# Nanobody recognition of a putative D-mannonate oxidoreductase

A single cysteine, set among glutamates at the end of a helix, marked the binding site on the target, a putative D-mannonate oxidoreductase from Enterobacteriaceae. Beside this acidic helix lay a short strand and two loop lysines.

Target sequence: MQNTLLTAKATLPGYDRNKLVPRIVHLGFGAFHRAHQAVYADILAAEHGSDWGYTEVNLIGGEQQIADLNHQDKLYTVAEMSADAWTARVVGVVKQALHAQVDGLETVLEAMCEPQVAIISLTITEKGYCHSPATGELMLDTR

Starting nanobody: DVQLVESGGGLVQPGGSLRLSCAASESIERIFSLAWYRQGPGEQRELVAVITRDGSTKYADSVKGRFTISRDNAKNMVYLLMSNLRPEDTAVYYCNRKNFSPWGQGTQVTVSS

Predicted structure:
Amino acid sequence: MQNTLLTAKATLPGYDRNKLVPRIVHLGFGAFHRAHQAVYADILAAEHGSDWGYTEVNLIGGEQQIADLNHQDKLYTVAEMSADAWTARVVGVVKQALHAQVDGLETVLEAMCEPQVAIISLTITEKGYCHSPATGELMLDTR
Amino acid sequence: DVQLVESGGGLVQPGGSLRLSCAASESIERIFSLAWYRQGPGEQRELVAVITRDGSTKYADSVKGRFTISRDNAKNMVYLLMSNLRPEDTAVYYCNRKNFSPWGQGTQVTVSS
């Protein structure tokens, strides 16, 4: 039987996750980070022998997202589409997942200060900068 | 990264006691949070006890007053002293840094008459 629809395939981690070191602490476990930055790290681990792993942190909001990640052993799946198929990649580079309001801010700060940490990276969203326009009768002279 | 190996599980009667041990492959002195988890038959893994570097502890409600977590940084060991054991404490027990992966093999504790 041959189906003209896309064929789904999963790509499992091809490396020993025990050898990974959480050298990057990322603040904001968002979709762009999951689909791009962490996938790049996963490819480096699988194909180039990298030992660079992640501690993922949410500071405000996304408690369930971190809980879900922890319940699935810090593994998550990204869909990769091609012209004749899609495949699923299981990303395995997350070593630790924390939420400041669940695990405590002190736990997050200690993770950031561990001597193996080389990079602190952030996801900055538009929501973090937005204010209610209701407080802004401000737009009276916008032209 | 630090490897953590659990031991000390076994078969014990209700009301009995066990001490679980967790041996670290490297110094744990700088590790902020160390924890014991357990997973019963058909259940999700649950946090049982946490100890921080400063000695502060926190326990699941189901084990408060019966279990004691401790750490010995000089020996690179984490312990879980379990007292007044009940059949519902039957599980595979895991030692890990809080919210870390992957998991060790764990140590089986079985409480039955």
């Amino acid at each position: 039987m041959q189906n003209t629809l896309l064929t789904a395939k999963a790509t499992l981690p091809g490396y020993d996750r025990n050898k990974l070191v959480p050298r990057i602490v990322h603040l904001g476990f968002g979709a762009f980070h999951r689909a791009h930055q962490a996938v790049y790290a996963d490819i480096l681990a699988a194909e180039h022998g990298s030992d660079w792993g992640y501690t993922e942190v949410n500071l405000i909001g996304g408690e369930q997202q971190i809980a879900d990640l922890n319940h699935q052993d810090k593994l998550y799946t990204v869909a990769e589409m091609s012209a004749d198929a899609w495949t699923a990649r299981v990303v395995g580079v997350v070593k630790q997942a924390l939420h400041a309001q669940v695990d405590g801010l002190e736990t997050v700060l200690e993770a950031m200060c561990e001597p193996q940490v080389a990079i602190i990276s952030l996801t900055i969203t538009e929501k973090g900068y937005c204010h209610s326009p209701a407080t802004g009768e401000l737009m009276l002279d916008t032209r | 990264d630090v490897q953590l190996v659990e031991s000390g599980g076994g078969l014990v009667q209700p009301g009995g006691s066990l001490r679980l041990s967790c041996a670290a492959s490297e110094s744990i002195e700088r590790i902020f949070s160390l924890a014991w988890y357990r997973q019963g038959p058909g259940e999700q893994r649950e946090l049982v006890a946490v100890i921080t570097r400063d000695g502060s502890t926190k326990y699941a409600d189901s084990v408060k007053g019966r279990f004691t977590i401790s750490r010995d940084n000089a020996k690179n060991m984490v312990y879980l002293l379990m007292s007044n054991l009940r059949p519902e404490d039957t599980a595979v027990y895991y030692c890990n840094r809080k919210n870390f992966s992957p998991w060790g093999q764990g140590t089986q504790v079985t409480v039955s008459s």

Residues are numbered sequentially along each chain, without an antibody scheme. Every structure was modelled, and each statement about binding is a prediction drawn from those models, not a measurement.

Initially, the binder's CDR3 ran along target Lys95, Gln96 and Ala97, while CDR1 and CDR2 faced the helix bearing Glu106, Glu110 and Cys113. Each mutant was compared with its parent, the best design up to that point.

## The helix face and the CDR3 edge

The first mutant combined Thr52 to His in CDR2 with Lys98 to Ala in CDR3, and was predicted to bind far better. Thr52 had made no steady contact, whereas His52 lay against target Glu106, Thr107 and Glu110 and hydrogen-bonded to Glu110. Ala98 kept the backbone hydrogen bond to target Gln96. The pose shifted, moving binder Phe32 onto target Cys113 and Glu114 and breaking the salt bridges of binder Asp1 and Arg53. Histidine's longer reach plausibly helped, although this pairing could not apportion credit. Both substitutions were carried forward.

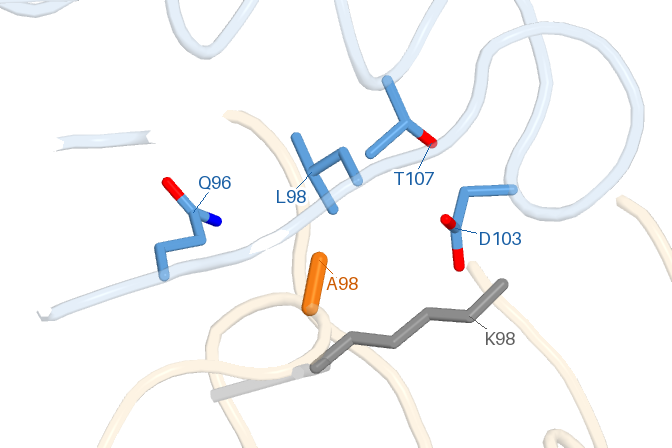
Lys98 to Ala, with the old side chain in gray, the new in orange, and target Gln96, Leu98, Asp103 and Thr107 in blue. These views use one predicted model apiece and draw its polar contacts as dashes; the text goes by what most predictions agree on, which may be fewer bonds.

Pro102 to Trp, at the end of CDR3, was predicted to impair binding severely. Proline had rested against target Asn18, and the mutant could not be placed reliably. The loop may have needed proline's rigidity or lacked room for an indole.

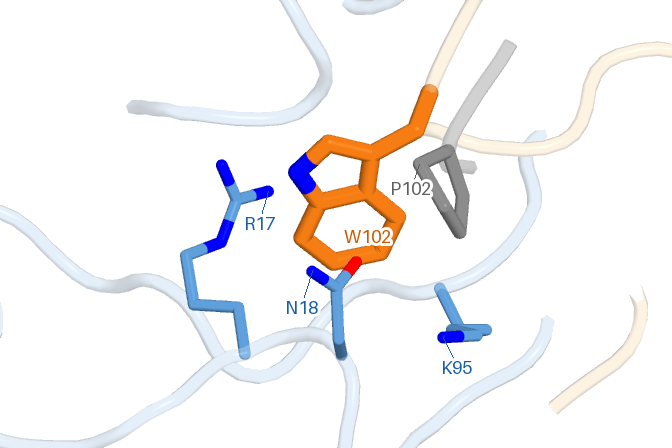
Pro102 to Trp, with target Arg17, Asn18 and Lys95.

With Phe32 to Tyr in CDR1, predicted affinity was lower. Phenylalanine had touched target Glu110, Cys113 and Glu114; tyrosine instead lay against Glu106, with a backbone hydrogen bond to Glu110. Binder Ser33 exchanged its bonds to Glu110 for one to target Thr107, suggesting that accommodating the hydroxyl displaced the loop.

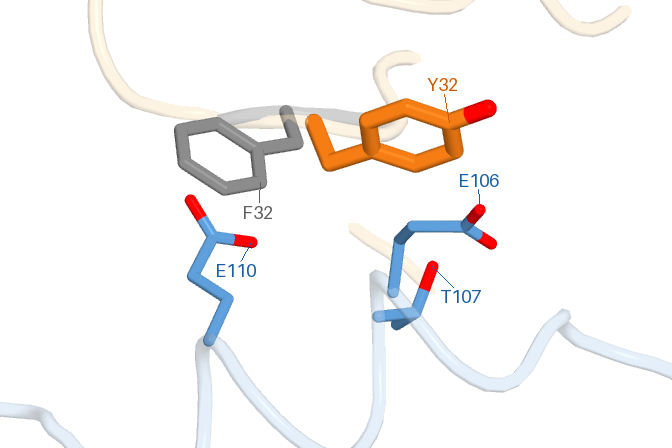
Phe32 to Tyr, with the old binder laid onto the new pose beside target Glu106, Thr107 and Glu110.

The neighbouring substitution, Ser33 to His, also had a negative predicted effect. Serine had hydrogen-bonded to target Glu110 through both backbone and side chain, whereas histidine leaned on Thr107. The pose shifted and binder Phe32 left target Cys113 and Glu114, perhaps to make room for the imidazole.

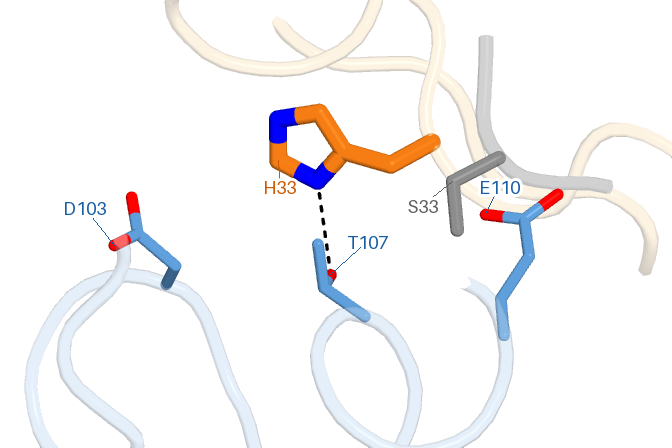
Ser33 to His, with target Asp103, Thr107 and Glu110.

## CDR2 and the start of the helix

Lys58 to Arg in CDR2 was predicted to improve binding and entered the parent. Lysine had hydrogen-bonded to the backbone of target Val102; arginine reached that of Asp103 as well. A guanidinium group can donate to neighbouring carbonyls at once, which probably outweighed the lost contact between binder Pro102 and target Asn18.

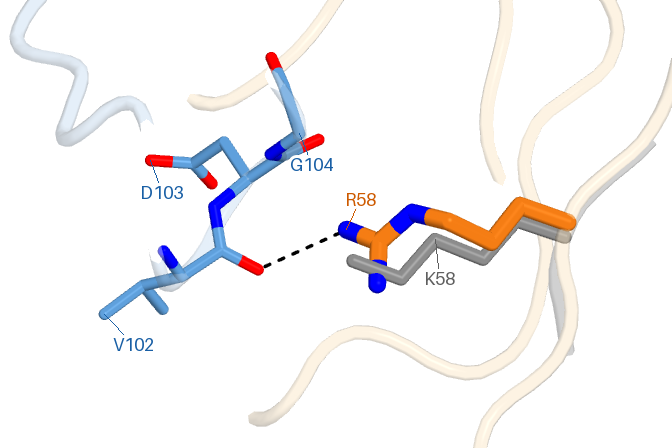
Lys58 to Arg, with target Val102, Asp103 and Gly104.

A mutant pairing His52 to Thr with Ala98 to Ile was predicted to bind far worse. Threonine lost all of histidine's helix contacts, and CDR1 lost contacts with target Cys113, Glu114 and Pro115. Isoleucine kept the backbone bond to target Gln96 and added packing against Leu98, Asp103 and Thr107, which either failed to compensate or was itself unfavourable.

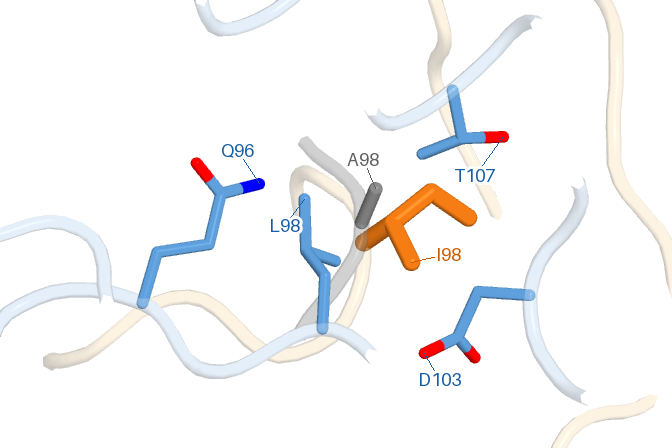
Ala98 to Ile, with target Gln96, Leu98, Asp103 and Thr107.

His52 to Thr alone gave a much lower predicted affinity. Where histidine had engaged target Glu106, Thr107 and Glu110, threonine yielded no dependable pose. This reversion isolated the importance of His52 in this parent, and suggested that a short, branched side chain could not reach the helix.

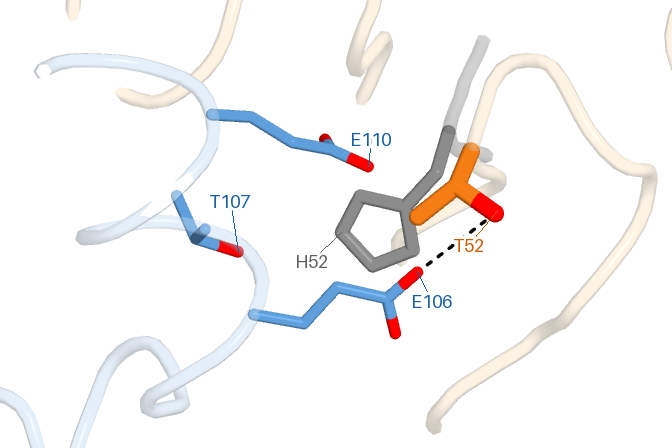
His52 to Thr, with target Glu106, Thr107 and Glu110.

## The far end of the helix

For Phe32 to Gly in CDR1, the predicted effect was positive, and the mutant became the parent. The ring's packing against target Glu110, Cys113 and Glu114 disappeared, but the backbone hydrogen bond to Glu114 survived. Binder Arg53 regained its salt bridge with Glu110 as binder Ser33 and His52 lost their hydrogen bonds to it. Together with the tyrosine result, this suggested that an aromatic ring suited this acidic patch less well than leaving room for charge pairing.

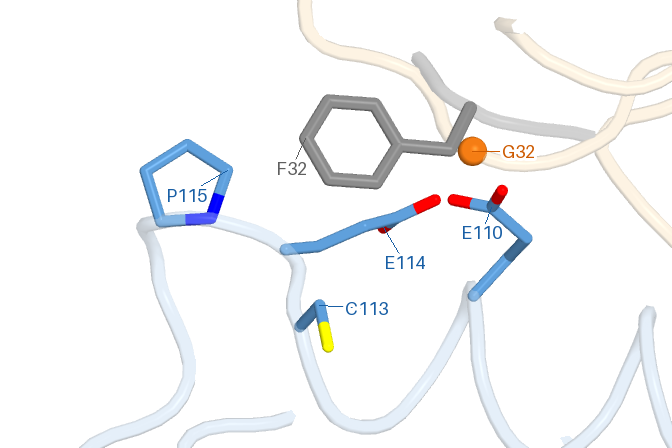
Phe32 to Gly, with target Glu110, Cys113, Glu114 and Pro115.

Arg30 to Thr in CDR1, together with Arg53 to Leu in CDR2, was predicted to impair binding greatly. Arg30 had lain against target Pro115 and Arg53 had paired with Glu110; the mutant had no reliable placement. Removing two positive charges opposite an acidic surface was a likely cause, though their shares could not be separated.

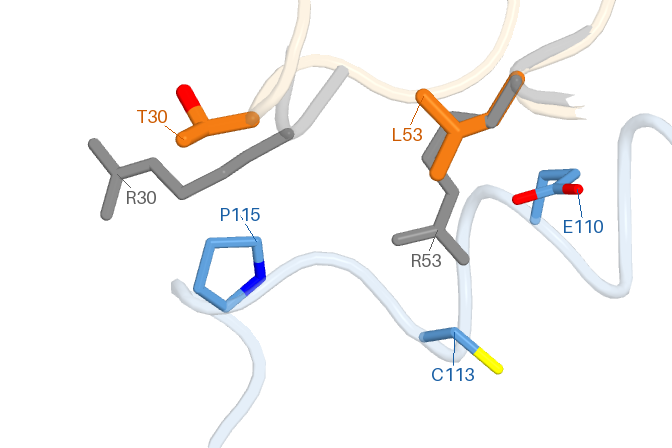
Arg53 to Leu and Arg30 to Thr, laid onto the parent's pose beside target Glu110, Cys113 and Pro115.

## The strand and the adjoining helix

Phe100 to Tyr with Ser101 to Asp, both in CDR3, left predicted affinity essentially unchanged, and the parent was retained. Tyrosine preserved the packing against target Pro22, Lys95 and Gln96. Aspartate kept the backbone bonds to Lys95 and replaced a hydrogen bond to target Lys74 with a salt bridge. The cost of desolvating the charges may have offset that pairing, or the two substitutions may have cancelled.

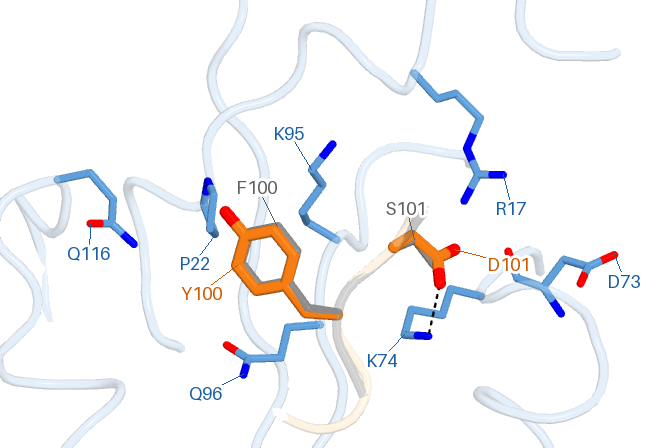
Phe100 to Tyr and Ser101 to Asp, with target residues including Pro22, Lys74, Lys95 and Gln96.

The Ser33 to Thr mutant was predicted to bind worse. In this parent, the CDR1 serine only grazed the helix, whereas threonine pressed against target Thr107 and hydrogen-bonded to Glu110. However, binder Arg30, Arg53 and Ser56 respectively lost their packing on target Pro115, salt bridge with Glu110 and hydrogen bond to Glu106. As with histidine, extra bulk here seemed to disturb the surrounding contacts.

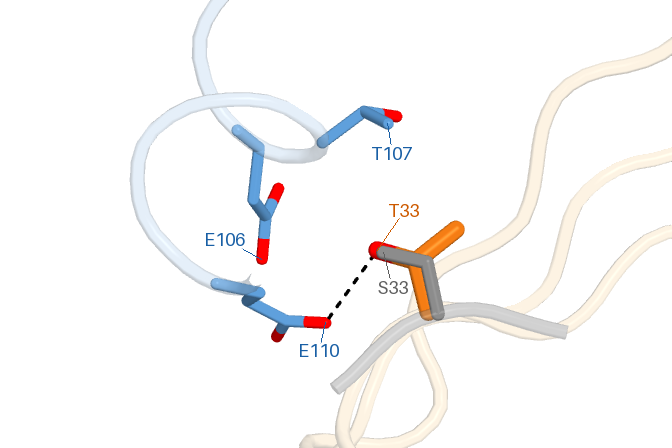
Ser33 to Thr, with target Glu106, Thr107 and Glu110.

Arg97 to Pro in CDR3 lowered predicted affinity. The backbone bond to target Gln96 persisted, but the arginine's salt bridge with Glu114 was lost. Binder Arg53 took up that glutamate, apparently without making good the missing charge or proline's constraint on the backbone.

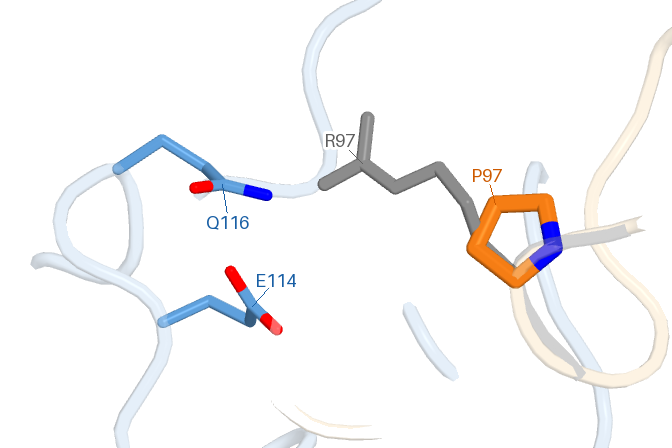
Arg97 to Pro, with target Glu114 and Gln116.

The predicted effect of Phe100 to His was negative. Histidine touched the same target residues, Pro22, Lys95 and Gln96, and only the distant bond from binder Ser56 to target Glu106 was lost, so the contacts explained little. The larger, less polar rings of phenylalanine and tyrosine may better cover the proline and the aliphatic part of the lysine.

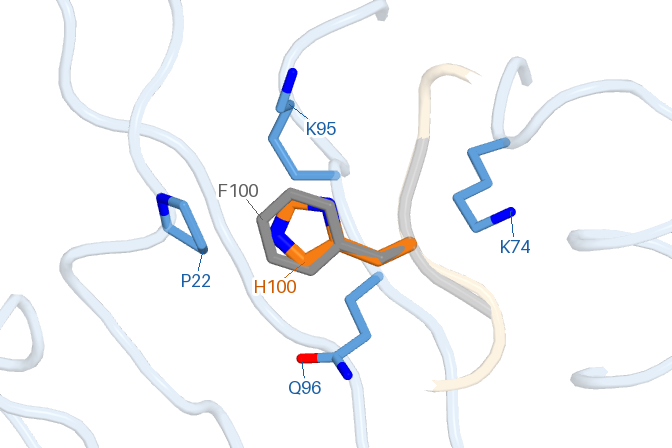
Phe100 to His, with target Pro22, Lys74, Lys95 and Gln96.

## The flanks of the acidic helix

Combining Arg30 to Trp with Arg58 to Ile gave a far lower predicted affinity. These arginines had met opposite ends of the target helix, the first at Pro115 and the second at the Val102 and Asp103 backbone. No trustworthy pose emerged. Isoleucine's side chain cannot donate hydrogen bonds, and both substitutions removed positive charge, so either could have been responsible.

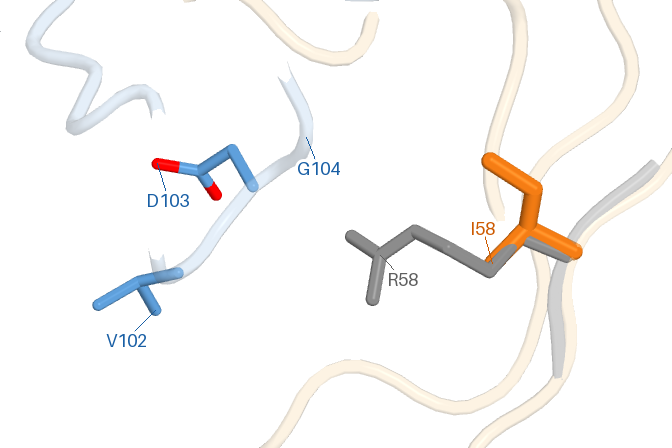
Arg58 to Ile, laid onto the parent's pose beside target Val102, Asp103 and Gly104.

Ala98 to Leu in CDR3 was predicted to impair binding sharply. Leucine retained the backbone bond to target Gln96 and reached Thr107, but binder Arg58 lost its bond to target Val102. A bulky side chain may have wedged the surfaces apart, consistent with the poorer predictions for designs carrying lysine or isoleucine here, although neither was examined in isolation.

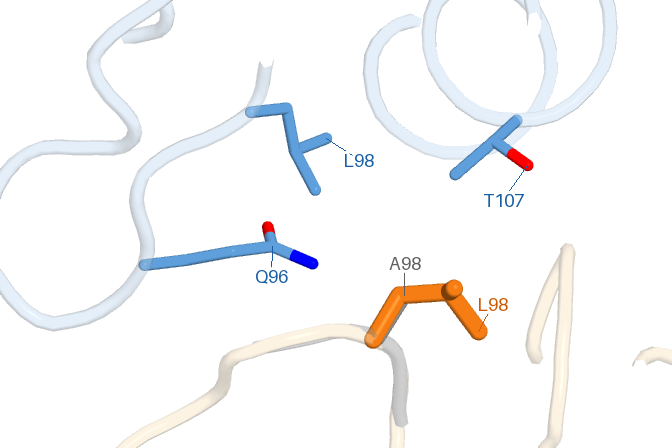
Ala98 to Leu, with target Gln96, Leu98 and Thr107.

Arg53 to Gln in CDR2 had a strongly negative predicted effect. Arginine had formed a salt bridge with target Glu110, and the mutant could not be positioned with confidence. Since glutamine is polar but shorter and neutral, this parent probably depended on arginine's charge and reach, in keeping with the earlier mutant containing Leu53.

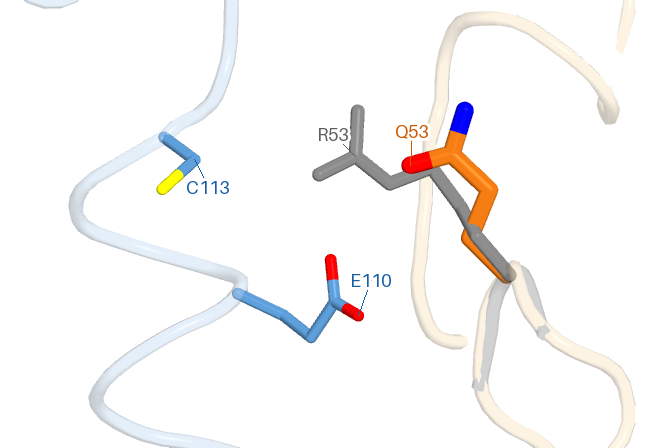
Arg53 to Gln, laid onto the parent's pose beside target Glu110 and Cys113.

## The interface as a whole

The best design carried Phe32 to Gly, Thr52 to His, Lys58 to Arg and Lys98 to Ala. Its interface was modelled confidently, and it was predicted to bind far better than the starting nanobody.

Final sequence: DVQLVESGGGLVQPGGSLRLSCAASESIERIGSLAWYRQGPGEQRELVAVIHRDGSTRYADSVKGRFTISRDNAKNMVYLLMSNLRPEDTAVYYCNRANFSPWGQGTQVTVSS

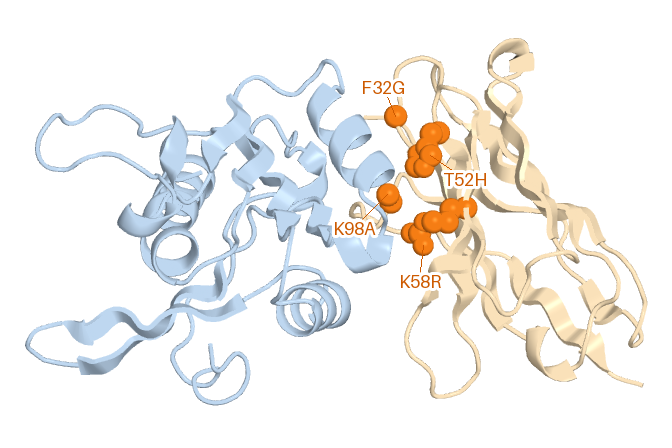
The final complex, with the target in pale blue, the binder in pale orange and side chains that differ from the start as orange spheres.

Against the acidic helix, the predictions favoured histidine at binder position 52 and arginines at 53, 58 and 97, which respectively met target Glu110, the Val102 and Asp103 backbone, and Glu114. Along the target strand, they favoured backbone hydrogen bonds from CDR3 and a largely nonpolar aromatic ring at binder position 100, with proline retained at 102.

Small side chains were preferred between these anchors: glycine at binder position 32, serine at 33 and alanine at 98. The changes to avoid were removing positive charge opposite the glutamates and enlarging these small residues, whose new contacts tended to come at the expense of others.